# Fitting a nanobody to a helix and strand of a HicA toxin

This site on a bacterial HicA family toxin, from a type II toxin-antitoxin system, mixes acidic side chains with small hydrophobic patches along a helix and a neighbouring strand. Covering such a surface strips water from charged groups, a cost that a binder has to repay.

Target sequence: MRIRNLIAQLEDAGFVLVRTRGDHRIYEYRDATDHHLIAEVTIAGHDPDNAPPYLIREVRDAIEAAGGTWED

Starting nanobody (VHH): QVQLVESGGGMVQPGGSLRLSCAASGFPFLLFRMSWVRRAPGKGPEWVSYISYLGSYTDYADSVKGRFTISRDNAKNTLYLQMNSLKPEDTALYYCARLRRSGGEPEPDIWGQGTQVTVSS

In silico complex, binder last:
Amino acid sequence: MRIRNLIAQLEDAGFVLVRTRGDHRIYEYRDATDHHLIAEVTIAGHDPDNAPPYLIREVRDAIEAAGGTWED
Amino acid sequence: QVQLVESGGGMVQPGGSLRLSCAASGFPFLLFRMSWVRRAPGKGPEWVSYISYLGSYTDYADSVKGRFTISRDNAKNTLYLQMNSLKPEDTALYYCARLRRSGGEPEPDIWGQGTQVTVSS
């Protein structure tokens, strides 16, 4: 799975890019009503790169913690 | 008053088992990734284990892989460490650590008082 596909799933789940530092992009999911932070995940690497397995698991965990659906 | 309270430590012979617990209060536990850290006598802190928000991903220091299992029960606001096949080098003060939500690599921002684990014959 490429990092661009991982990011597409984050965005589909309602995560928003809030900060970029070098090749680290920080995505946040916030409650729609009171905007408190529910989950955060950092994506290291570039869009055409293959995502390492640990990052795929971290992103899936964060999406599901936010109440979203993960697609294999 | 954010609080982490570790328990379940004690003395055990080599090859024995212990289960540590960490009771969290004063913050929304399910919104934080967590770790166990230990400090052996005369040494600095050593990372032991990591768990994601729902526990779908866990990771361990090489020295404990296959022997220790981290888990969490978000309904009970409790973190666990099952320690099997204990060795004298596992002797340490074990801390539950909350990982900060700051982007980048997660680092501890709150610790408990620790629970002592002593492995000796």

Nothing was measured in the lab: structures and outcomes alike were computed predictions. Residues are numbered sequentially along each chain, not by an antibody scheme. Each step mutated the incumbent, the best nanobody so far.

## Step 1: Gly103 to Asp

Gly103, in CDR3, hydrogen-bonded through its backbone to target Glu40. With Asp, predicted affinity fell far below the incumbent's. No reliable pose emerged, perhaps because the new carboxylate repelled Glu40.

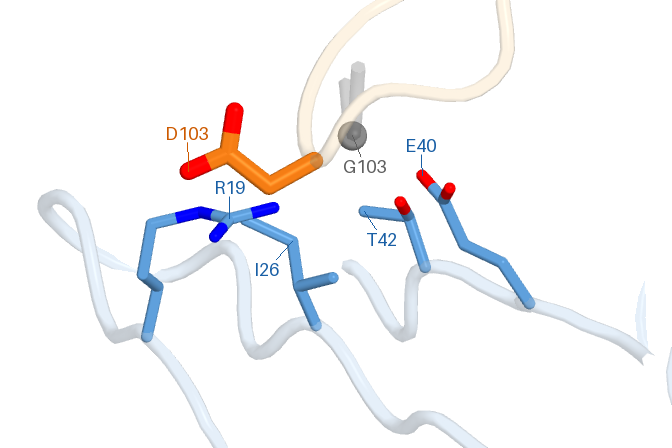
Gly103 to Asp laid onto the earlier pose near target Glu40 and Thr42, with the old side chain gray, the new orange and target residues blue. Throughout, dashed lines are the polar contacts of just the one model drawn; a bond that most other predictions lack is treated as absent in the text.

## Step 2: Leu31 to Arg

Leu31, in CDR1, rested against target Ile38. Arg left the binder about equally potent in the prediction and was not kept. It still contacted Ile38, presumably through its aliphatic stem.

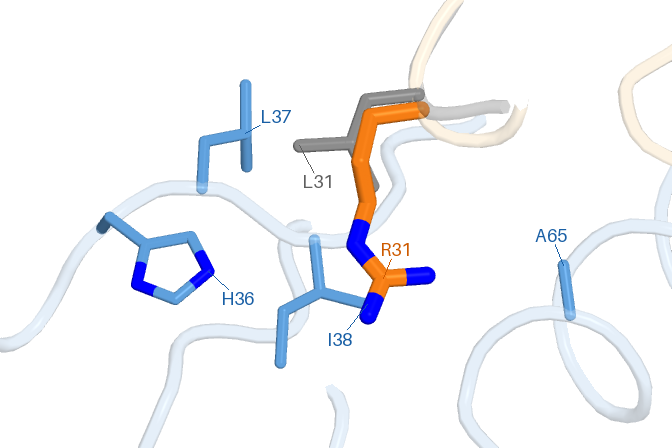
Leu31 to Arg beside target Leu37 and Ile38.

## Step 3: Arg33 to Gln

Arg33, in CDR1, only grazed target Glu40. The Gln variant was expected to bind far less tightly than the incumbent. It could not be placed with confidence, suggesting that the positive charge mattered despite so little contact.

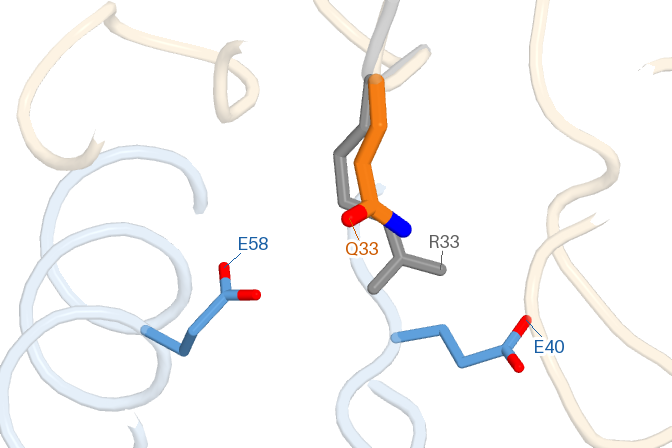
Arg33 to Gln overlaid on the earlier pose, with target Glu40 and Glu58.

## Step 4: Gly104 to Tyr

Gly104, in CDR3, brushed target Ile26 and Thr42. After mutation to Tyr, the modelled binder held on much more loosely. Its position was uncertain; the loop may have lacked room for a ring or needed glycine's flexibility.

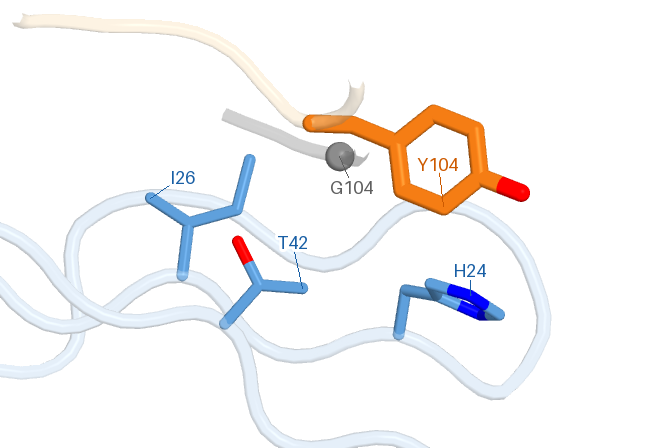
Gly104 to Tyr near target His24, Ile26 and Thr42.

## Step 5: Ser52 to Lys

Ser52, in CDR2, sat against target Asp61 and hydrogen-bonded to it. Lys made predicted binding far inferior to the incumbent's. No convincing complex formed: although complementary in charge, lysine was probably too long.

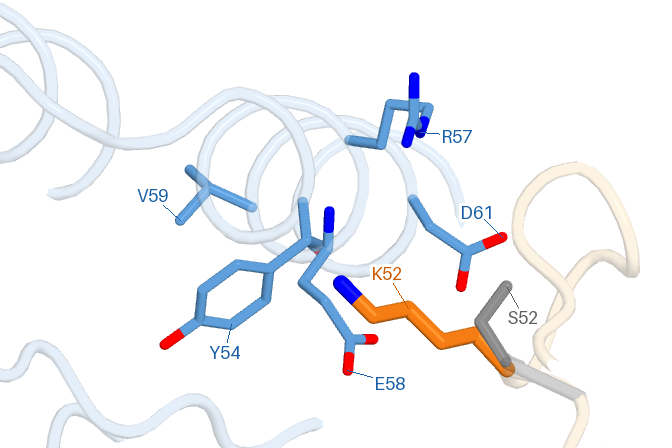
Ser52 to Lys overlaid on the earlier pose, with target Glu58 and Asp61.

## Step 6: Arg33 to Phe

Phe replaced the binder's Arg33, at the fringe of target Glu40. Introducing it sharply lowered computed affinity. The pose was again unresolved. Neither an amide nor a ring had substituted for arginine, consistent with a need for its charge.

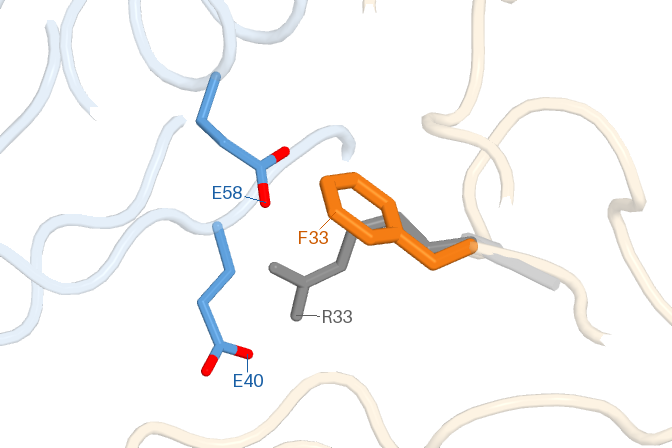
Arg33 to Phe overlaid on the earlier pose, with target Glu40 and Glu58.

## Step 7: Ser56 to Gly

Ser56, in CDR2, lay against target Asp61, hydrogen-bonding through both hydroxyl and backbone. With Gly, predicted affinity rose greatly, and this variant became the incumbent. Only the backbone bond remained, so the contacts did not explain the gain. Glycine may have eased the turn around Asp61 by allowing backbone angles unfavorable to other residues.

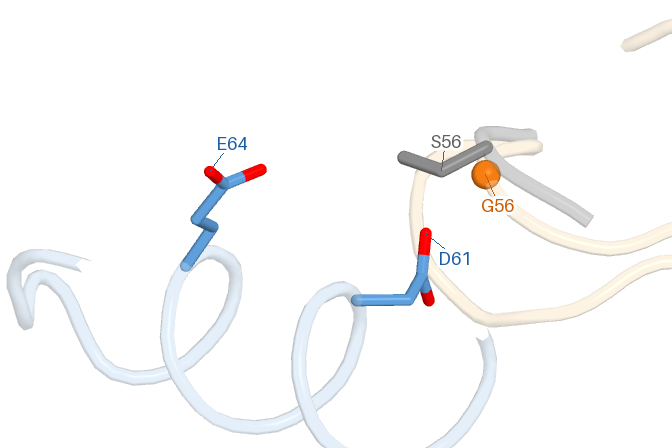
Ser56 to Gly beside target Asp61 and Glu64.

## Step 8: Tyr57 to Val

Tyr57, in CDR2, lay across target Tyr54, Arg57 and Glu58. Val was predicted to render the binder much less potent. It kept the latter two contacts but apparently could not reach Tyr54, and binder Gly55 lost its backbone hydrogen bond to target Asp61.

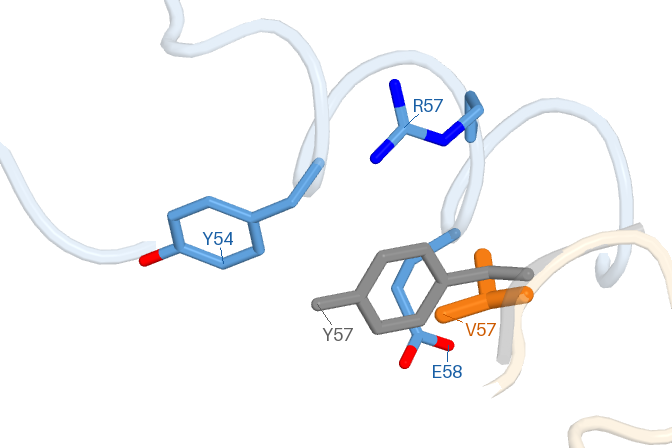
Tyr57 to Val with target Tyr54, Arg57 and Glu58.

## Step 9: Leu31 to Arg

The binder's Leu31, still against target Ile38, was changed to Arg, now alongside Gly56. This variant was expected to bind less tightly than the incumbent. The Ile38 contact persisted, leaving unexplained why a previously neutral mutation carried a cost in this background.

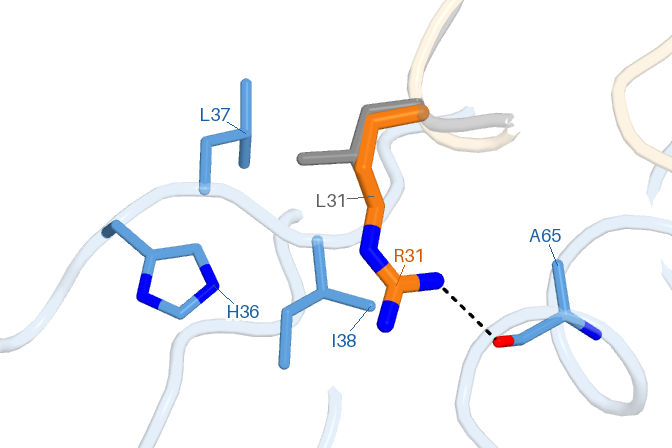
Leu31 to Arg near target His36, Ile38 and Ala65.

## Step 10: Glu105 to Asp

Glu105, in CDR3, skimmed target His24. With Asp, the modelled binder held on about as tightly as the incumbent, which stayed. The shorter side chain had no persistent target contact, and binder Gly104 lost a backbone hydrogen bond to target Thr42, apparently at little cost.

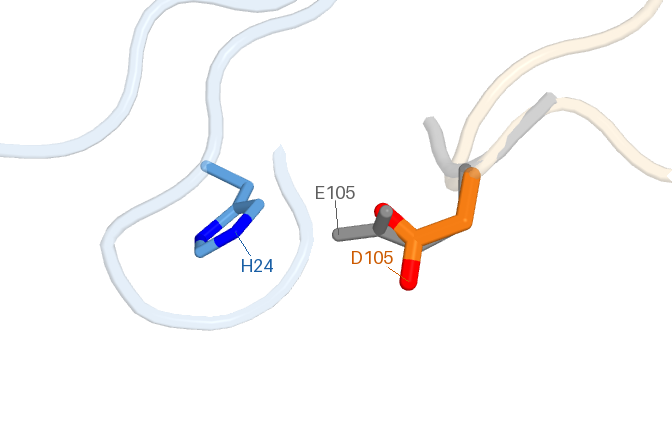
Glu105 to Asp near target His24.

## Step 11: Tyr53 to Phe

Tyr53, in CDR2, nestled against target Ala39, Ala62 and Ala65. Its hydroxyl bonded to the backbone of target Glu40, and its own backbone to Asp61. Phe made predicted binding far inferior. No dependable pose remained, and since Phe lacks only the hydroxyl, that link to the strand was probably an anchor.

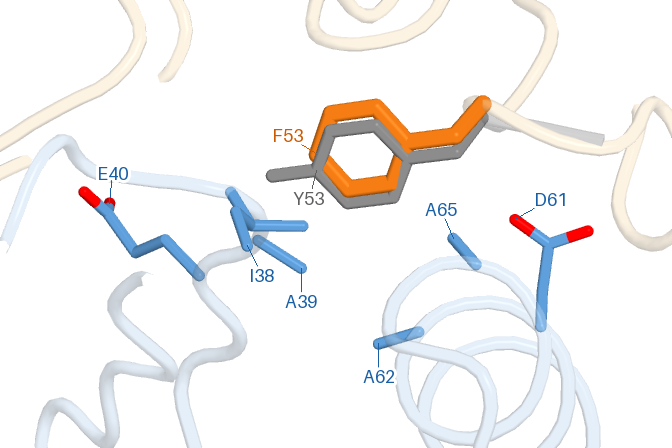
Tyr53 to Phe overlaid on the earlier pose, with target Ala39, Glu40 and Ala62.

## Step 12: Gly56 to Gln

The binder's Gly56 made a backbone hydrogen bond to target Asp61. Introducing Gln lowered computed affinity steeply and left the placement uncertain. Gly ahead of both Ser and Gln fitted a tight turn that favored no side chain.

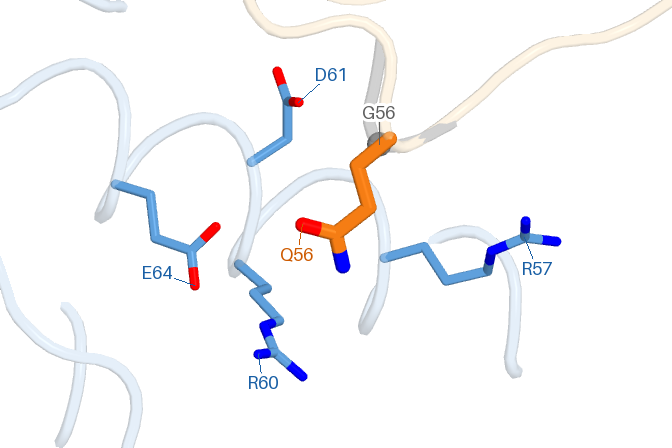
Gly56 to Gln overlaid on the earlier pose, with target Arg60, Asp61 and Glu64.

## Step 13: Ser52 to Arg

Arg replaced the binder's Ser52, a hydrogen-bond partner of target Asp61. Predicted affinity fell far below the incumbent's. As with Lys, no reliable pose emerged, suggesting that small size mattered more here than opposite charge.

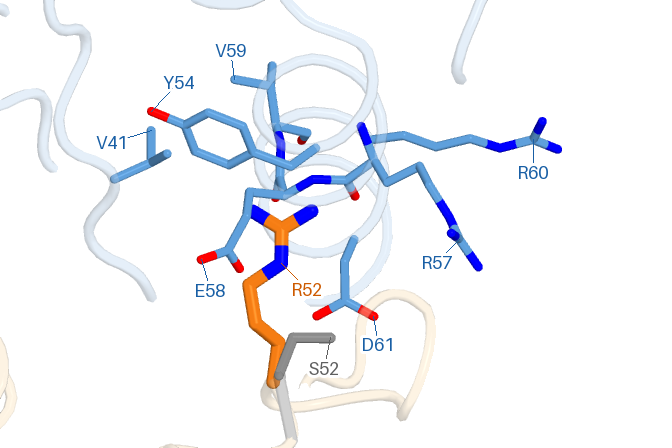
Ser52 to Arg overlaid on the earlier pose, with target Arg57, Glu58 and Asp61.

## Step 14: Tyr50 to Lys

Tyr50, in CDR2, leaned on target Glu58 and hydrogen-bonded to it. Lys was predicted to leave the binder far less potent. It formed no salt bridge or other lasting target contact, and binder Gly104 lost its backbone bond to target Thr42. The rigid ring probably positioned a donor as flexible lysine could not.

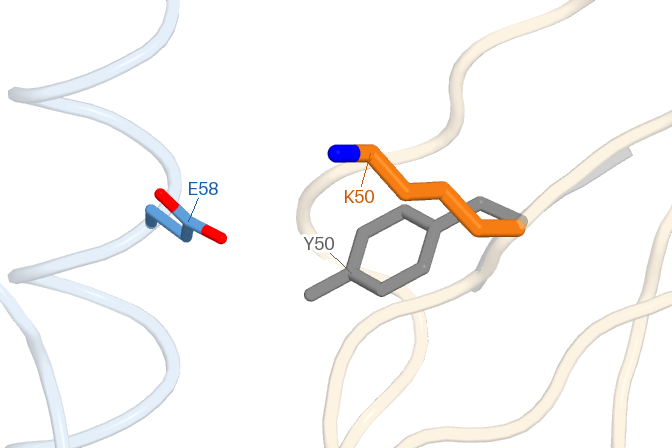
Tyr50 to Lys near target Glu58.

## Step 15: Leu54 to Asn

Leu54, in CDR2, covered target Asp61, Glu64 and Ala65, with its backbone bonded to Asp61. The Asn variant was expected to bind much less tightly. Its pose was indeterminate; a polar amide presumably could not replace leucine's hydrophobic packing against the helix.

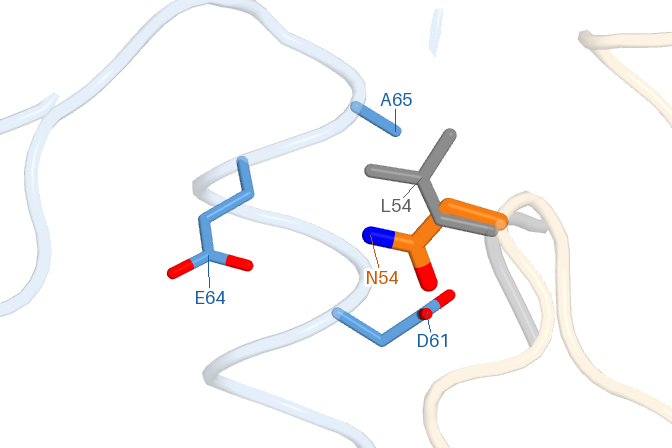
Leu54 to Asn overlaid on the earlier pose, with target Asp61, Glu64 and Ala65.

## Step 16: Leu54 to Phe

The same leucine, lying on the target helix, was changed to Phe. The modelled binder held on far more loosely than the incumbent. Again no trustworthy pose appeared, implying that shape mattered as well as hydrophobicity.

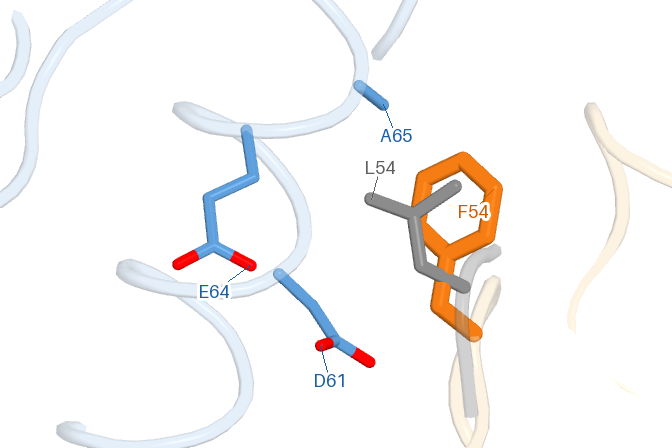
Leu54 to Phe with target Asp61, Glu64 and Ala65.

## Step 17: Ser102 to Arg

Ser102, in CDR3, made a backbone hydrogen bond to target Glu40. Arg put predicted binding on par with the incumbent's and was not kept. It lost that bond and met target Leu37, while binder Gly104 gained a backbone bond to Glu40. Repulsion from nearby target Arg30 may have offset any benefit.

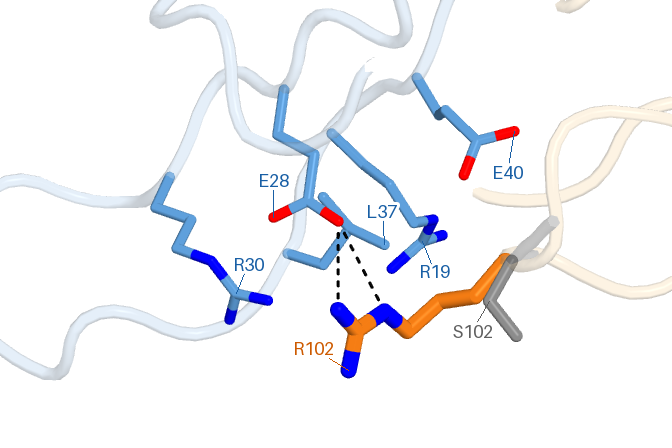
Ser102 to Arg near target Arg30, Leu37 and Glu40.

## Step 18: Pro106 to Leu

Pro106, in CDR3, had no lasting contact with the target. Introducing Leu raised computed affinity, and the variant became the incumbent.

Leu itself only grazed target Glu40, but binder Arg33 and Arg101 now pressed against that glutamate, with Arg33 also bonding to its backbone. In exchange, Arg101 let go of target Leu37, and binder Ser102 lost its backbone bond to Glu40. Removing proline's constraint probably let the loop resettle, making the benefit largely indirect.

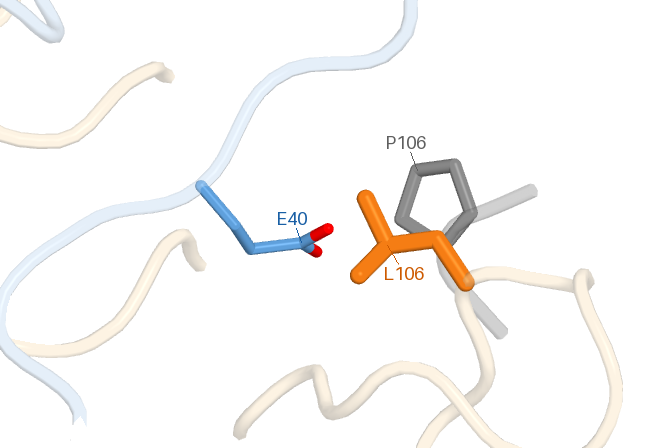
Pro106 to Leu near target Glu40.

## Step 19: Arg101 to Lys

Arg101, in CDR3, lay against target Glu40, formed a salt bridge with it and hydrogen-bonded to target Thr42. With Lys, predicted affinity fell relative to the incumbent. The packing and hydrogen bond survived but the salt bridge did not, suggesting that arginine's broad guanidinium group was needed to serve both partners.

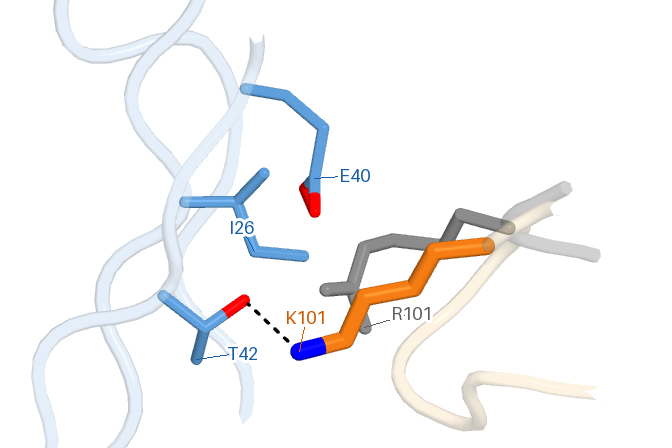
Arg101 to Lys with target Ile26, Glu40 and Thr42.

## The final design: Ser56 to Gly and Pro106 to Leu

The best design carried these two mutations and was predicted to bind far better than the start, with moderate confidence in its modelled interface.

Final sequence: QVQLVESGGGMVQPGGSLRLSCAASGFPFLLFRMSWVRRAPGKGPEWVSYISYLGGYTDYADSVKGRFTISRDNAKNTLYLQMNSLKPEDTALYYCARLRRSGGELEPDIWGQGTQVTVSS

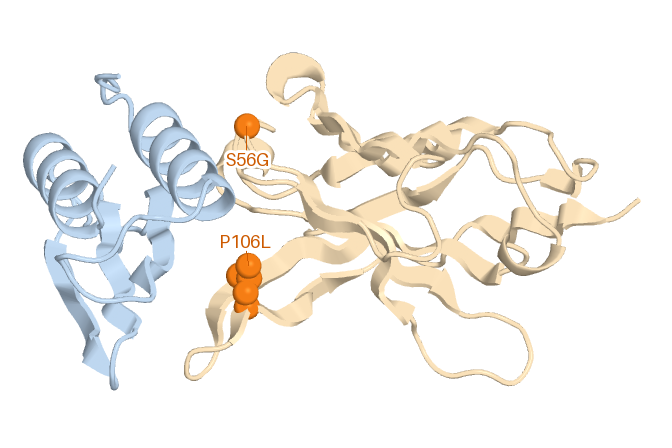
The final complex, with the target pale blue, the binder pale orange and the mutated positions 56 and 106 as orange spheres.

## What this target wants from a binder

At the target helix, the predictions favored a compact CDR2 turn offering Asp61 backbone hydrogen bonds from binder residues 53 to 56, with a small hydroxyl at 52, leucine at 54 and glycine at 56. Binder tyrosines completed the fit: Tyr50 bonded to target Glu58, Tyr53 bridged helix and strand, and Tyr57 reached target Tyr54.

At the strand, they favored binder arginines at 33 and 101, both salt-bridged to target Glu40 in the final model, along with leucine at 31 against target Ile38 and leucine over proline at 106.

They disfavored acid at binder position 103, bulk at 56 or 104, an amide or ring at 54, and loss of the Tyr53 hydroxyl. Positive charge at 50 or 52 fared badly despite the acidic partners nearby, so charge appeared useful only where the side chain also fitted.